Designing a nanobody against a flavin reductase like domain-containing protein

The target is a flavin reductase like domain-containing protein from Actinomycetes.

Target sequence: MDLRQQGKQQERRREIERERGTGGAVSGAAFTEAMSRLVSGVAVVSARRGDGRPSGLLVSSVCSYSAAPPSVLVALARTSRTCREITAGPDAYFGVHLLARSHAALAKTFAGSSRDKFADVLWDWDGTVPRLSGVPVYAKCRAGAVLPHGDHVIVVGEVVGCAVAEDDPLVYFRRRLDWSLGG

Starting nanobody sequence: QVQLQESGGGLVQAGGSLRLSCAASEHTDNIAIAGWFRQAPGKEREFVAAIQWIYGNTYYADSVKGRFTISRDNAKRTQYLQMSSLKPEDTAVYYCAASKIFRSFSTESSYDYWGQGTQVTVSS

Co-folded model of the target and the binder:
Amino acid sequence: MDLRQQGKQQERRREIERERGTGGAVSGAAFTEAMSRLVSGVAVVSARRGDGRPSGLLVSSVCSYSAAPPSVLVALARTSRTCREITAGPDAYFGVHLLARSHAALAKTFAGSSRDKFADVLWDWDGTVPRLSGVPVYAKCRAGAVLPHGDHVIVVGEVVGCAVAEDDPLVYFRRRLDWSLGG
Amino acid sequence: QVQLQESGGGLVQAGGSLRLSCAASEHTDNIAIAGWFRQAPGKEREFVAAIQWIYGNTYYADSVKGRFTISRDNAKRTQYLQMSSLKPEDTAVYYCAASKIFRSFSTESSYDYWGQGTQVTVSS
Repeated sequence: MDLRQQGKQQERRREIERERGTGGAVSGAAFTEAMSRLVSGVAVVSARRGDGRPSGLLVSSVCSYSAAPPSVLVALARTSRTCREITAGPDAYFGVHLLARSHAALAKTFAGSSRDKFADVLWDWDGTVPRLSGVPVYAKCRAGAVLPHGDHVIVVGEVVGCAVAEDDPLVYFRRRLDWSLGG
Repeated sequence: QVQLQESGGGLVQAGGSLRLSCAASEHTDNIAIAGWFRQAPGKEREFVAAIQWIYGNTYYADSVKGRFTISRDNAKRTQYLQMSSLKPEDTAVYYCAASKIFRSFSTESSYDYWGQGTQVTVSS
């Protein structure tokens, strides 16, 4: 094998890794490529709108936060209606639905920009929270601390109830949802 | 670090109006909540009004609802308190406050940045 060819391949990889935007900050493209390599699950965050209708949004930015009290952390785009509703006041409630492998179509629905994402989805009210049917994990959360930064808002949610069923998770990696956990 | 500076205080007759301004020293892109508190002589500092910075939701103490209006101008990094139908009981030092984390709109400890205060005096 030609050693010059190996050197050029390694140099090209290093250039991609060091790519950055104007002003010394990393470019959006380089950042997005790097973060696409973080394996995650996907969830639907749901809330009630001011007009009483349900809203929801697909995210990959949900994680466990505190055990005492039980809480999660979610990051939501500032432009989303769901973010506006969850952050409207100190007593807002929202739902977190961890999706299963079988829910790729459901994920597409909530990733989209349809005005009525709930039209063809099975759901019902859990108090003030829209709860999707058939998901393996559902957590009902009360919104707590809200921290805006850049184009997103971090919301801490105290988990006030949850339900768990067995199922294989929907896996997000390299901007794709067609992965399966192998055995 | 955010530094806050109030202006617009002064002497006004009962029934009159006054507009307070509070300018921030640096970018407010990450401010979650901004508000006003007041302290009359011999009293504890009390909540007056607050505004959620991103979406503009407003919150008021019962004693000022319908008379005071809080607003903000993100481009100028400034929040405003429009006070109308002023009463002698509104006489106080008014403090603007802000936080990068919204937990409570009415609790002093939820606010990290404070102005030095501006006097409002309402004569009968």

All structures and binding outcomes here are computed predictions that would need testing in the lab.

1. Where does F102R stand relative to the starting design, our first baseline? It comes out ahead in predicted binding. In the binder's CDR3, Phe102 makes a backbone-to-backbone hydrogen bond with target Val146. Arg102 keeps that bond, rests against Val146 and hydrogen bonds to the backbone of target Thr87, probably because arginine combines a long nonpolar stem with a tip that donates hydrogen bonds. Binder Gln52 also gains packing and hydrogen bonding with Thr87, and binder Asn57 settles against target Ala88, while binder Arg103 leaves target Ala145. F102R is carried forward.

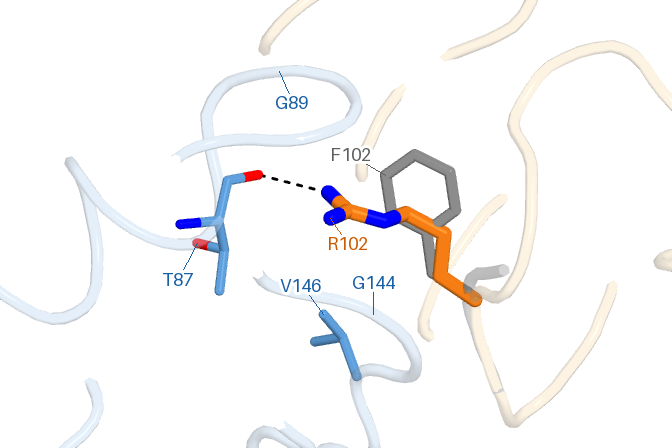
F102R beside target Thr87 and Val146, with the old side chain gray, the new one orange and target residues blue. Here and below, any dashes link polar atoms that lie close in one sampled model; the discussion ignores those that don't recur across predictions.

2. With K100H, R102W, R103L and S106D, all in CDR3, does the nanobody bind the target better or worse than the baseline? Far worse, by prediction. Trp102 lies against target Thr87, Gly89 and Val146, and Leu103 meets target Ala145, but arginine's hydrogen bond to Thr87 is gone. Binder Gln52, Asn57 and Phe105 also lose packing along that stretch of the target. Extra nonpolar surface seems a poor exchange, though no single substitution can be blamed. The baseline stays.

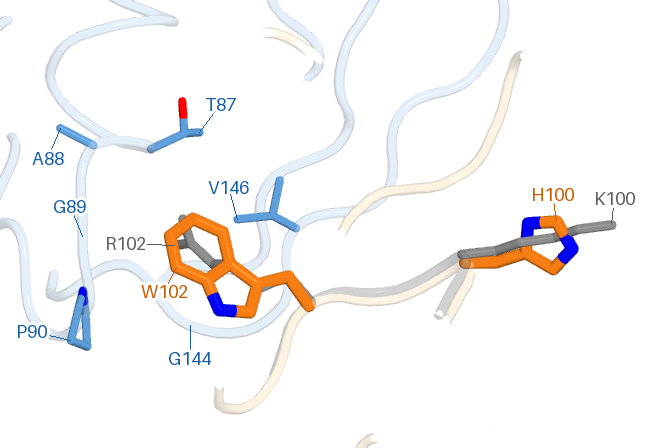
R102W and K100H, with target Thr87, Gly89 and Val146.

3. What is the binding outcome of N30F, I54P, R102K and F105L? Predicted binding is severely impaired, and the variant is dropped. In the baseline, binder Asn30 hydrogen bonds to the backbone of target Gly150, binder Ile54 touches target Arg78 and Pro148, and binder Phe105 covers target Gly89 and Pro90. The variant cannot be placed reliably, so its contacts are unknown. Keeping a positive charge at binder position 102 is not enough in this combination.

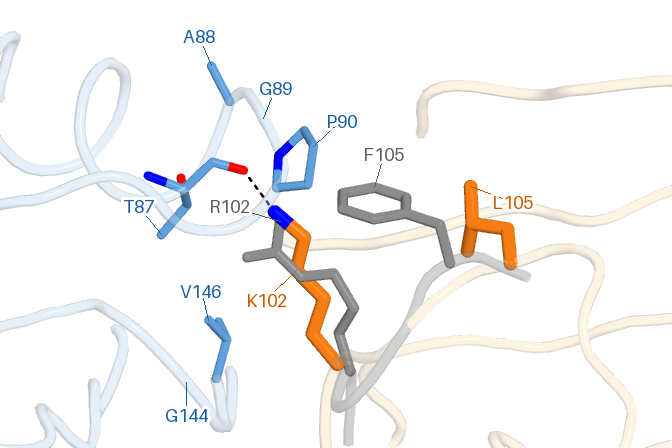
R102K and F105L, with target Thr87, Gly89, Pro90 and Val146.

4. Is the variant with I54L, K100H, I101V and D112E a better binder than the baseline? Yes, it is predicted to be better. In CDR2, Leu54 stays against target Arg78 but gives up target Pro148. In CDR3, the smaller Val101 still meets target Leu147, His100 only grazes the target as lysine did, and position 112 makes no lasting contact either way. These contacts do not explain the gain. All four substitutions join the baseline.

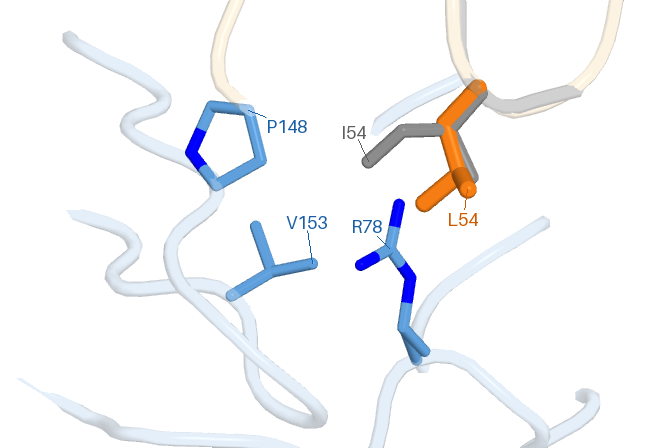
I54L, with target Arg78, Pro148 and Val153.

5. Where does the variant with S99A and S110D stand against this baseline? Ahead, according to the prediction. Neither CDR3 position holds a stable contact with the target before or after. An effect on the loop's shape or the binder's charge is possible, but that is conjecture. Both substitutions are kept.

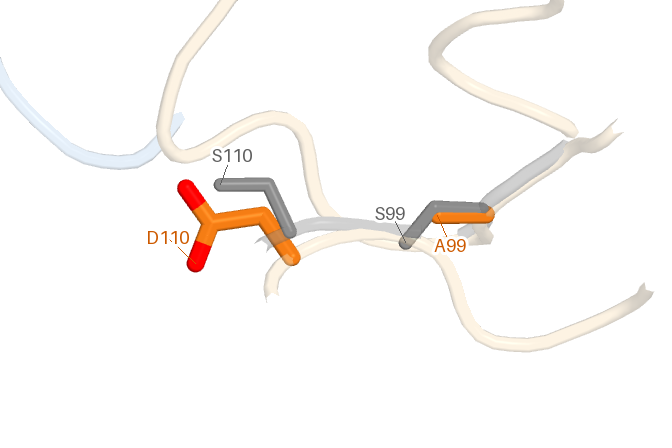
S99A and S110D, with no target residue close enough to be drawn.

6. With I31F and A32S in CDR1, does the nanobody bind the target better or worse than the baseline? Worse, as modelled. Phe31 skims target Pro148 just as isoleucine did, and Ser32 sits against it as alanine did, while binder Gln52 loses its packing with target Thr87. A polar hydroxyl may suit the proline ring less well, or the bulkier Phe31 may shift nearby loops. Neither substitution is kept.

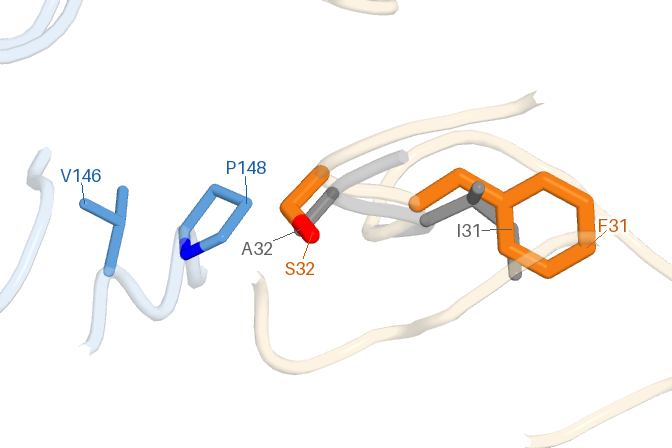
A32S and I31F, with target Val146 and Pro148.

7. How does binding turn out with Q52N, N57F, H100P and R102H? It is predicted to be greatly impaired. The nanobody adopts a different pose, with its Phe57 against target Ala107, Lys108, Ala111 and Leu177, and its His102 against target Gly112. Binder Gln52 and Arg102, which hydrogen bond to target Thr87, both give way to shorter residues, plausibly weakening the original hold. Proline may also reshape CDR3. The baseline is unchanged.

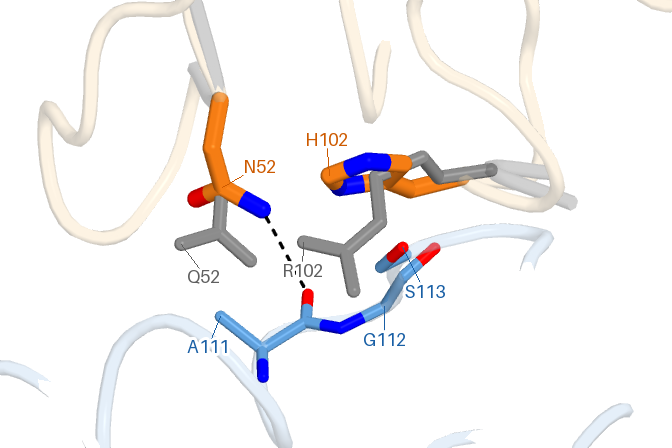
R102H and Q52N, with the old binder laid onto the new pose near target Ala111, Gly112 and Ser113.

8. Do N30D, H100K, V101I and R102F make a better binder? No, the prediction is a much poorer one. The CDR3 substitutions restore starting residues, and Phe102 retains only the backbone bond to target Val146. Binder Asp30 hydrogen bonds to target His149 in place of Gly150. Binder Tyr59 gains a bond to the backbone of target Ala88, but binder Gln52, Asn57 and Phe105 lose packing. This largely reverses the contact gains of variant 1, suggesting that losing arginine matters. The variant is discarded.

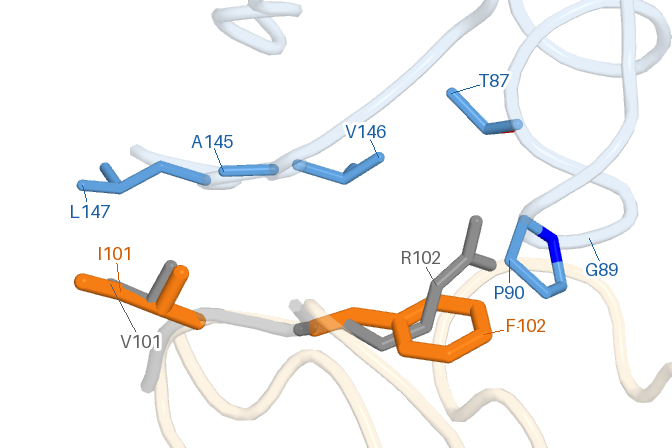
R102F and V101I, with target Thr87, Val146 and Leu147.

9. Where do N57D and V101I place the binder relative to the baseline? Behind it in predicted binding. In CDR2, Asp57 remains against target Ala88 and adds a salt bridge to target Arg84, while binder Ile101 touches target Leu147 as valine did. No lost contact explains the result. The salt bridge may not repay the cost of stripping water from its charges, or isoleucine may fit less well. The baseline holds.

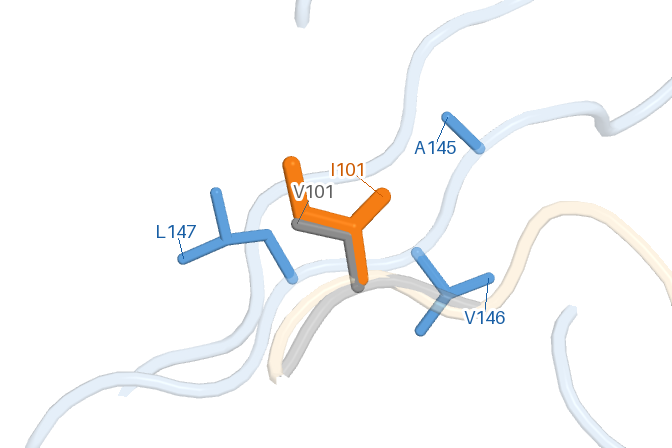
V101I, with target Ala145, Val146 and Leu147.

10. Does the variant with Y55L, Y59S, R102Y and F105H bind better or worse than the baseline? It is computed to bind far worse, and no dependable arrangement of the complex emerges. In the baseline, CDR2 Tyr55 hydrogen bonds to the backbone of target Arg78 and lies against target Cys83 and Arg84. Leucine has neither its ring nor its hydroxyl. Because binder Arg102, Phe105 and the more peripheral Tyr59 are also replaced, the cause remains open. Nothing is carried forward.

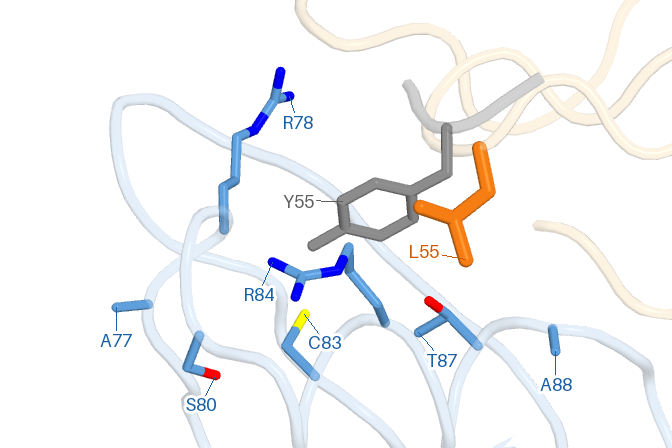
Y55L, with target Arg78, Cys83 and Arg84.

11. What happens to binding with Y55R and V101I? It is expected to be badly impaired, and the binder's position is too uncertain to read contacts from. Variant 9 also has V101I and still sits at the site, so Y55R is the likelier cause. It puts a positive charge where tyrosine lay beside target Arg78 and Arg84, which could repel it. The baseline remains.

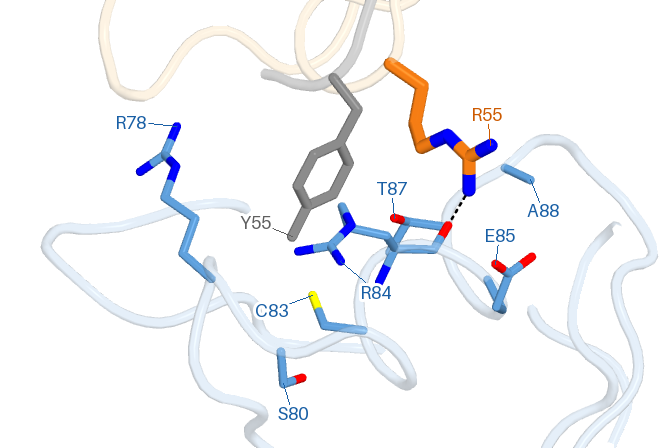
Y55R, with target Arg78, Cys83, Arg84 and Glu85.

12. Is the variant with N30S and H100Y a better binder? No, it is predicted to be about on par. Binder Ser30 loses asparagine's hydrogen bond to target Gly150 and only brushes target Pro148, while binder Tyr100 stays as marginal as histidine. The Gly150 bond may be dispensable, unless the substitutions offset each other. The baseline is retained.

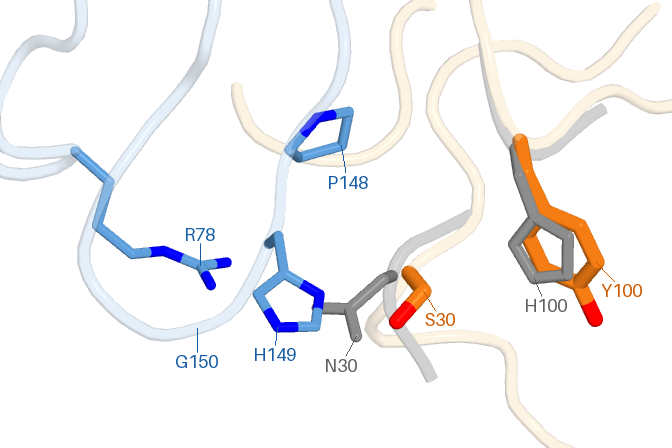
N30S and H100Y, with target Pro148, His149 and Gly150.

13. Where does the variant with L54Y, Y59L, R102Y and F105I stand? Far behind the baseline in modelled binding. Binder Tyr54 still meets target Arg78, and binder Tyr102 holds target Val146 but lacks the bond to target Thr87. Binder Ile105 no longer covers target Gly89 and Pro90, and binder Gln52 and Asn57 lose packing. New contacts, from binder Tyr55 to the backbone of target Arg84 and from binder Arg103 to target Ala145, apparently cannot compensate. The variant is set aside.

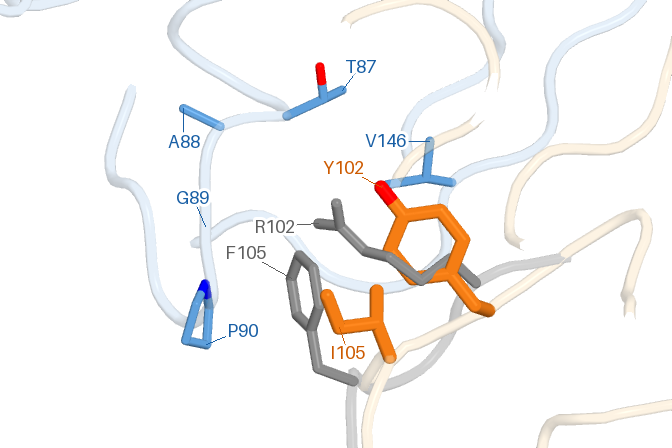
R102Y and F105I, with target Thr87, Gly89, Pro90 and Val146.

14. With I31P, L54V, R102Y and F105Y, does the nanobody hold the target better or worse than the baseline? Much worse, by prediction, with no trustworthy placement on the target. Losing binder Arg102 is a plausible contributor, but proline could also distort CDR1, and the other substitutions alter residues facing target Arg78, Gly89 and Pro90. The baseline stands.

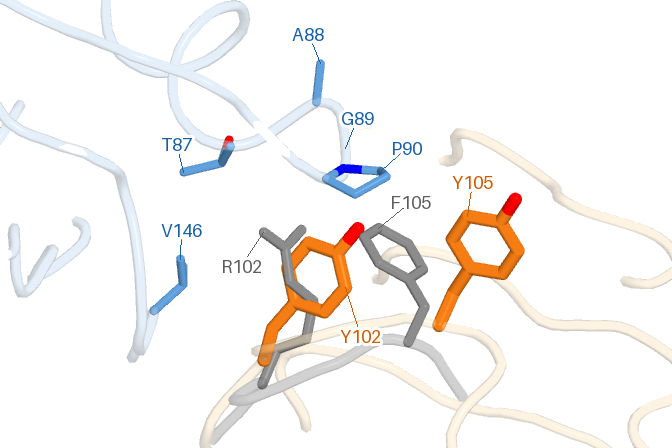
R102Y and F105Y, with target Thr87, Gly89, Pro90 and Val146.

15. What is the outcome of N30S, L54V, F105Y and T107S? Predicted binding is heavily impaired, even with binder Arg102 in place. Binder Tyr105 keeps target Pro90 but loses Gly89, and binder Gln52 loses packing with target Thr87. Binder Val54 reaches target Pro148 as well as Arg78, and binder Tyr59 gains a bond to target Ala88. N30S is tolerated in variant 12 and binder position 107 makes no lasting contact, so suspicion falls on the added hydroxyl at 105 or the shorter side chain at 54. None is kept.

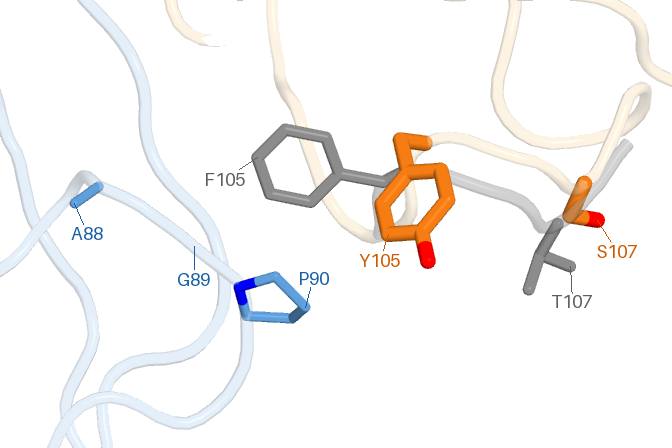
F105Y and T107S, with target Ala88, Gly89 and Pro90.

The best design is variant 5, which carries I54L, S99A, K100H, I101V, F102R, S110D and D112E. It is predicted to bind far better than the start, and its interface is modelled with confidence.

Final sequence: QVQLQESGGGLVQAGGSLRLSCAASEHTDNIAIAGWFRQAPGKEREFVAAIQWLYGNTYYADSVKGRFTISRDNAKRTQYLQMSSLKPEDTAVYYCAAAHVRRSFSTESDYEYWGQGTQVTVSS

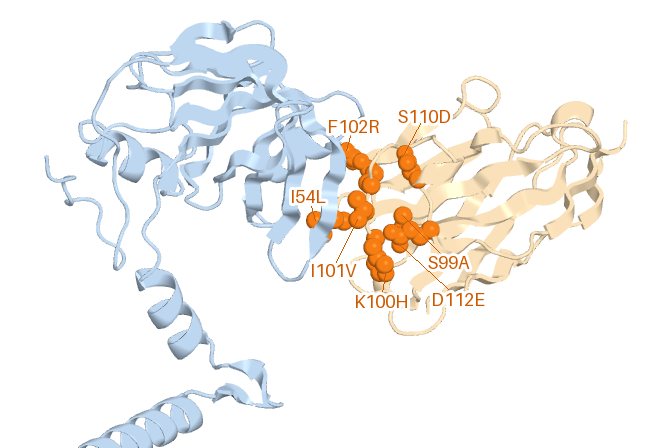
The whole final complex, with the target pale blue, the binder pale orange and side chains that differ from the start as orange spheres.

So what does this target want? The predictions favor a close hold on its stretch from Thr87 to Pro90 and on the strand around Val146. Arginine at binder position 102 bridges the two, and F102R is the only substitution shown to help on its own. Around it, the favored binder has a hydrogen-bonding Gln52 at target Thr87, a neutral Asn57 against target Ala88 and an aromatic Phe105 over target Gly89 and Pro90.

Elsewhere, binder Tyr55 offers a ring and a hydrogen bond near target Arg78, Cys83 and Arg84. The binder's nonpolar Leu54, Val101 and Ala32 meet target Arg78, Leu147 and Pro148 respectively, while its positions 30 and 100 look more tolerant.

The predictions argue against replacing binder Arg102, Tyr55 or Phe105, or loosening Gln52, although these warnings come from variants with several substitutions. They also caution against counting on an added salt bridge or a larger aromatic ring to improve binding.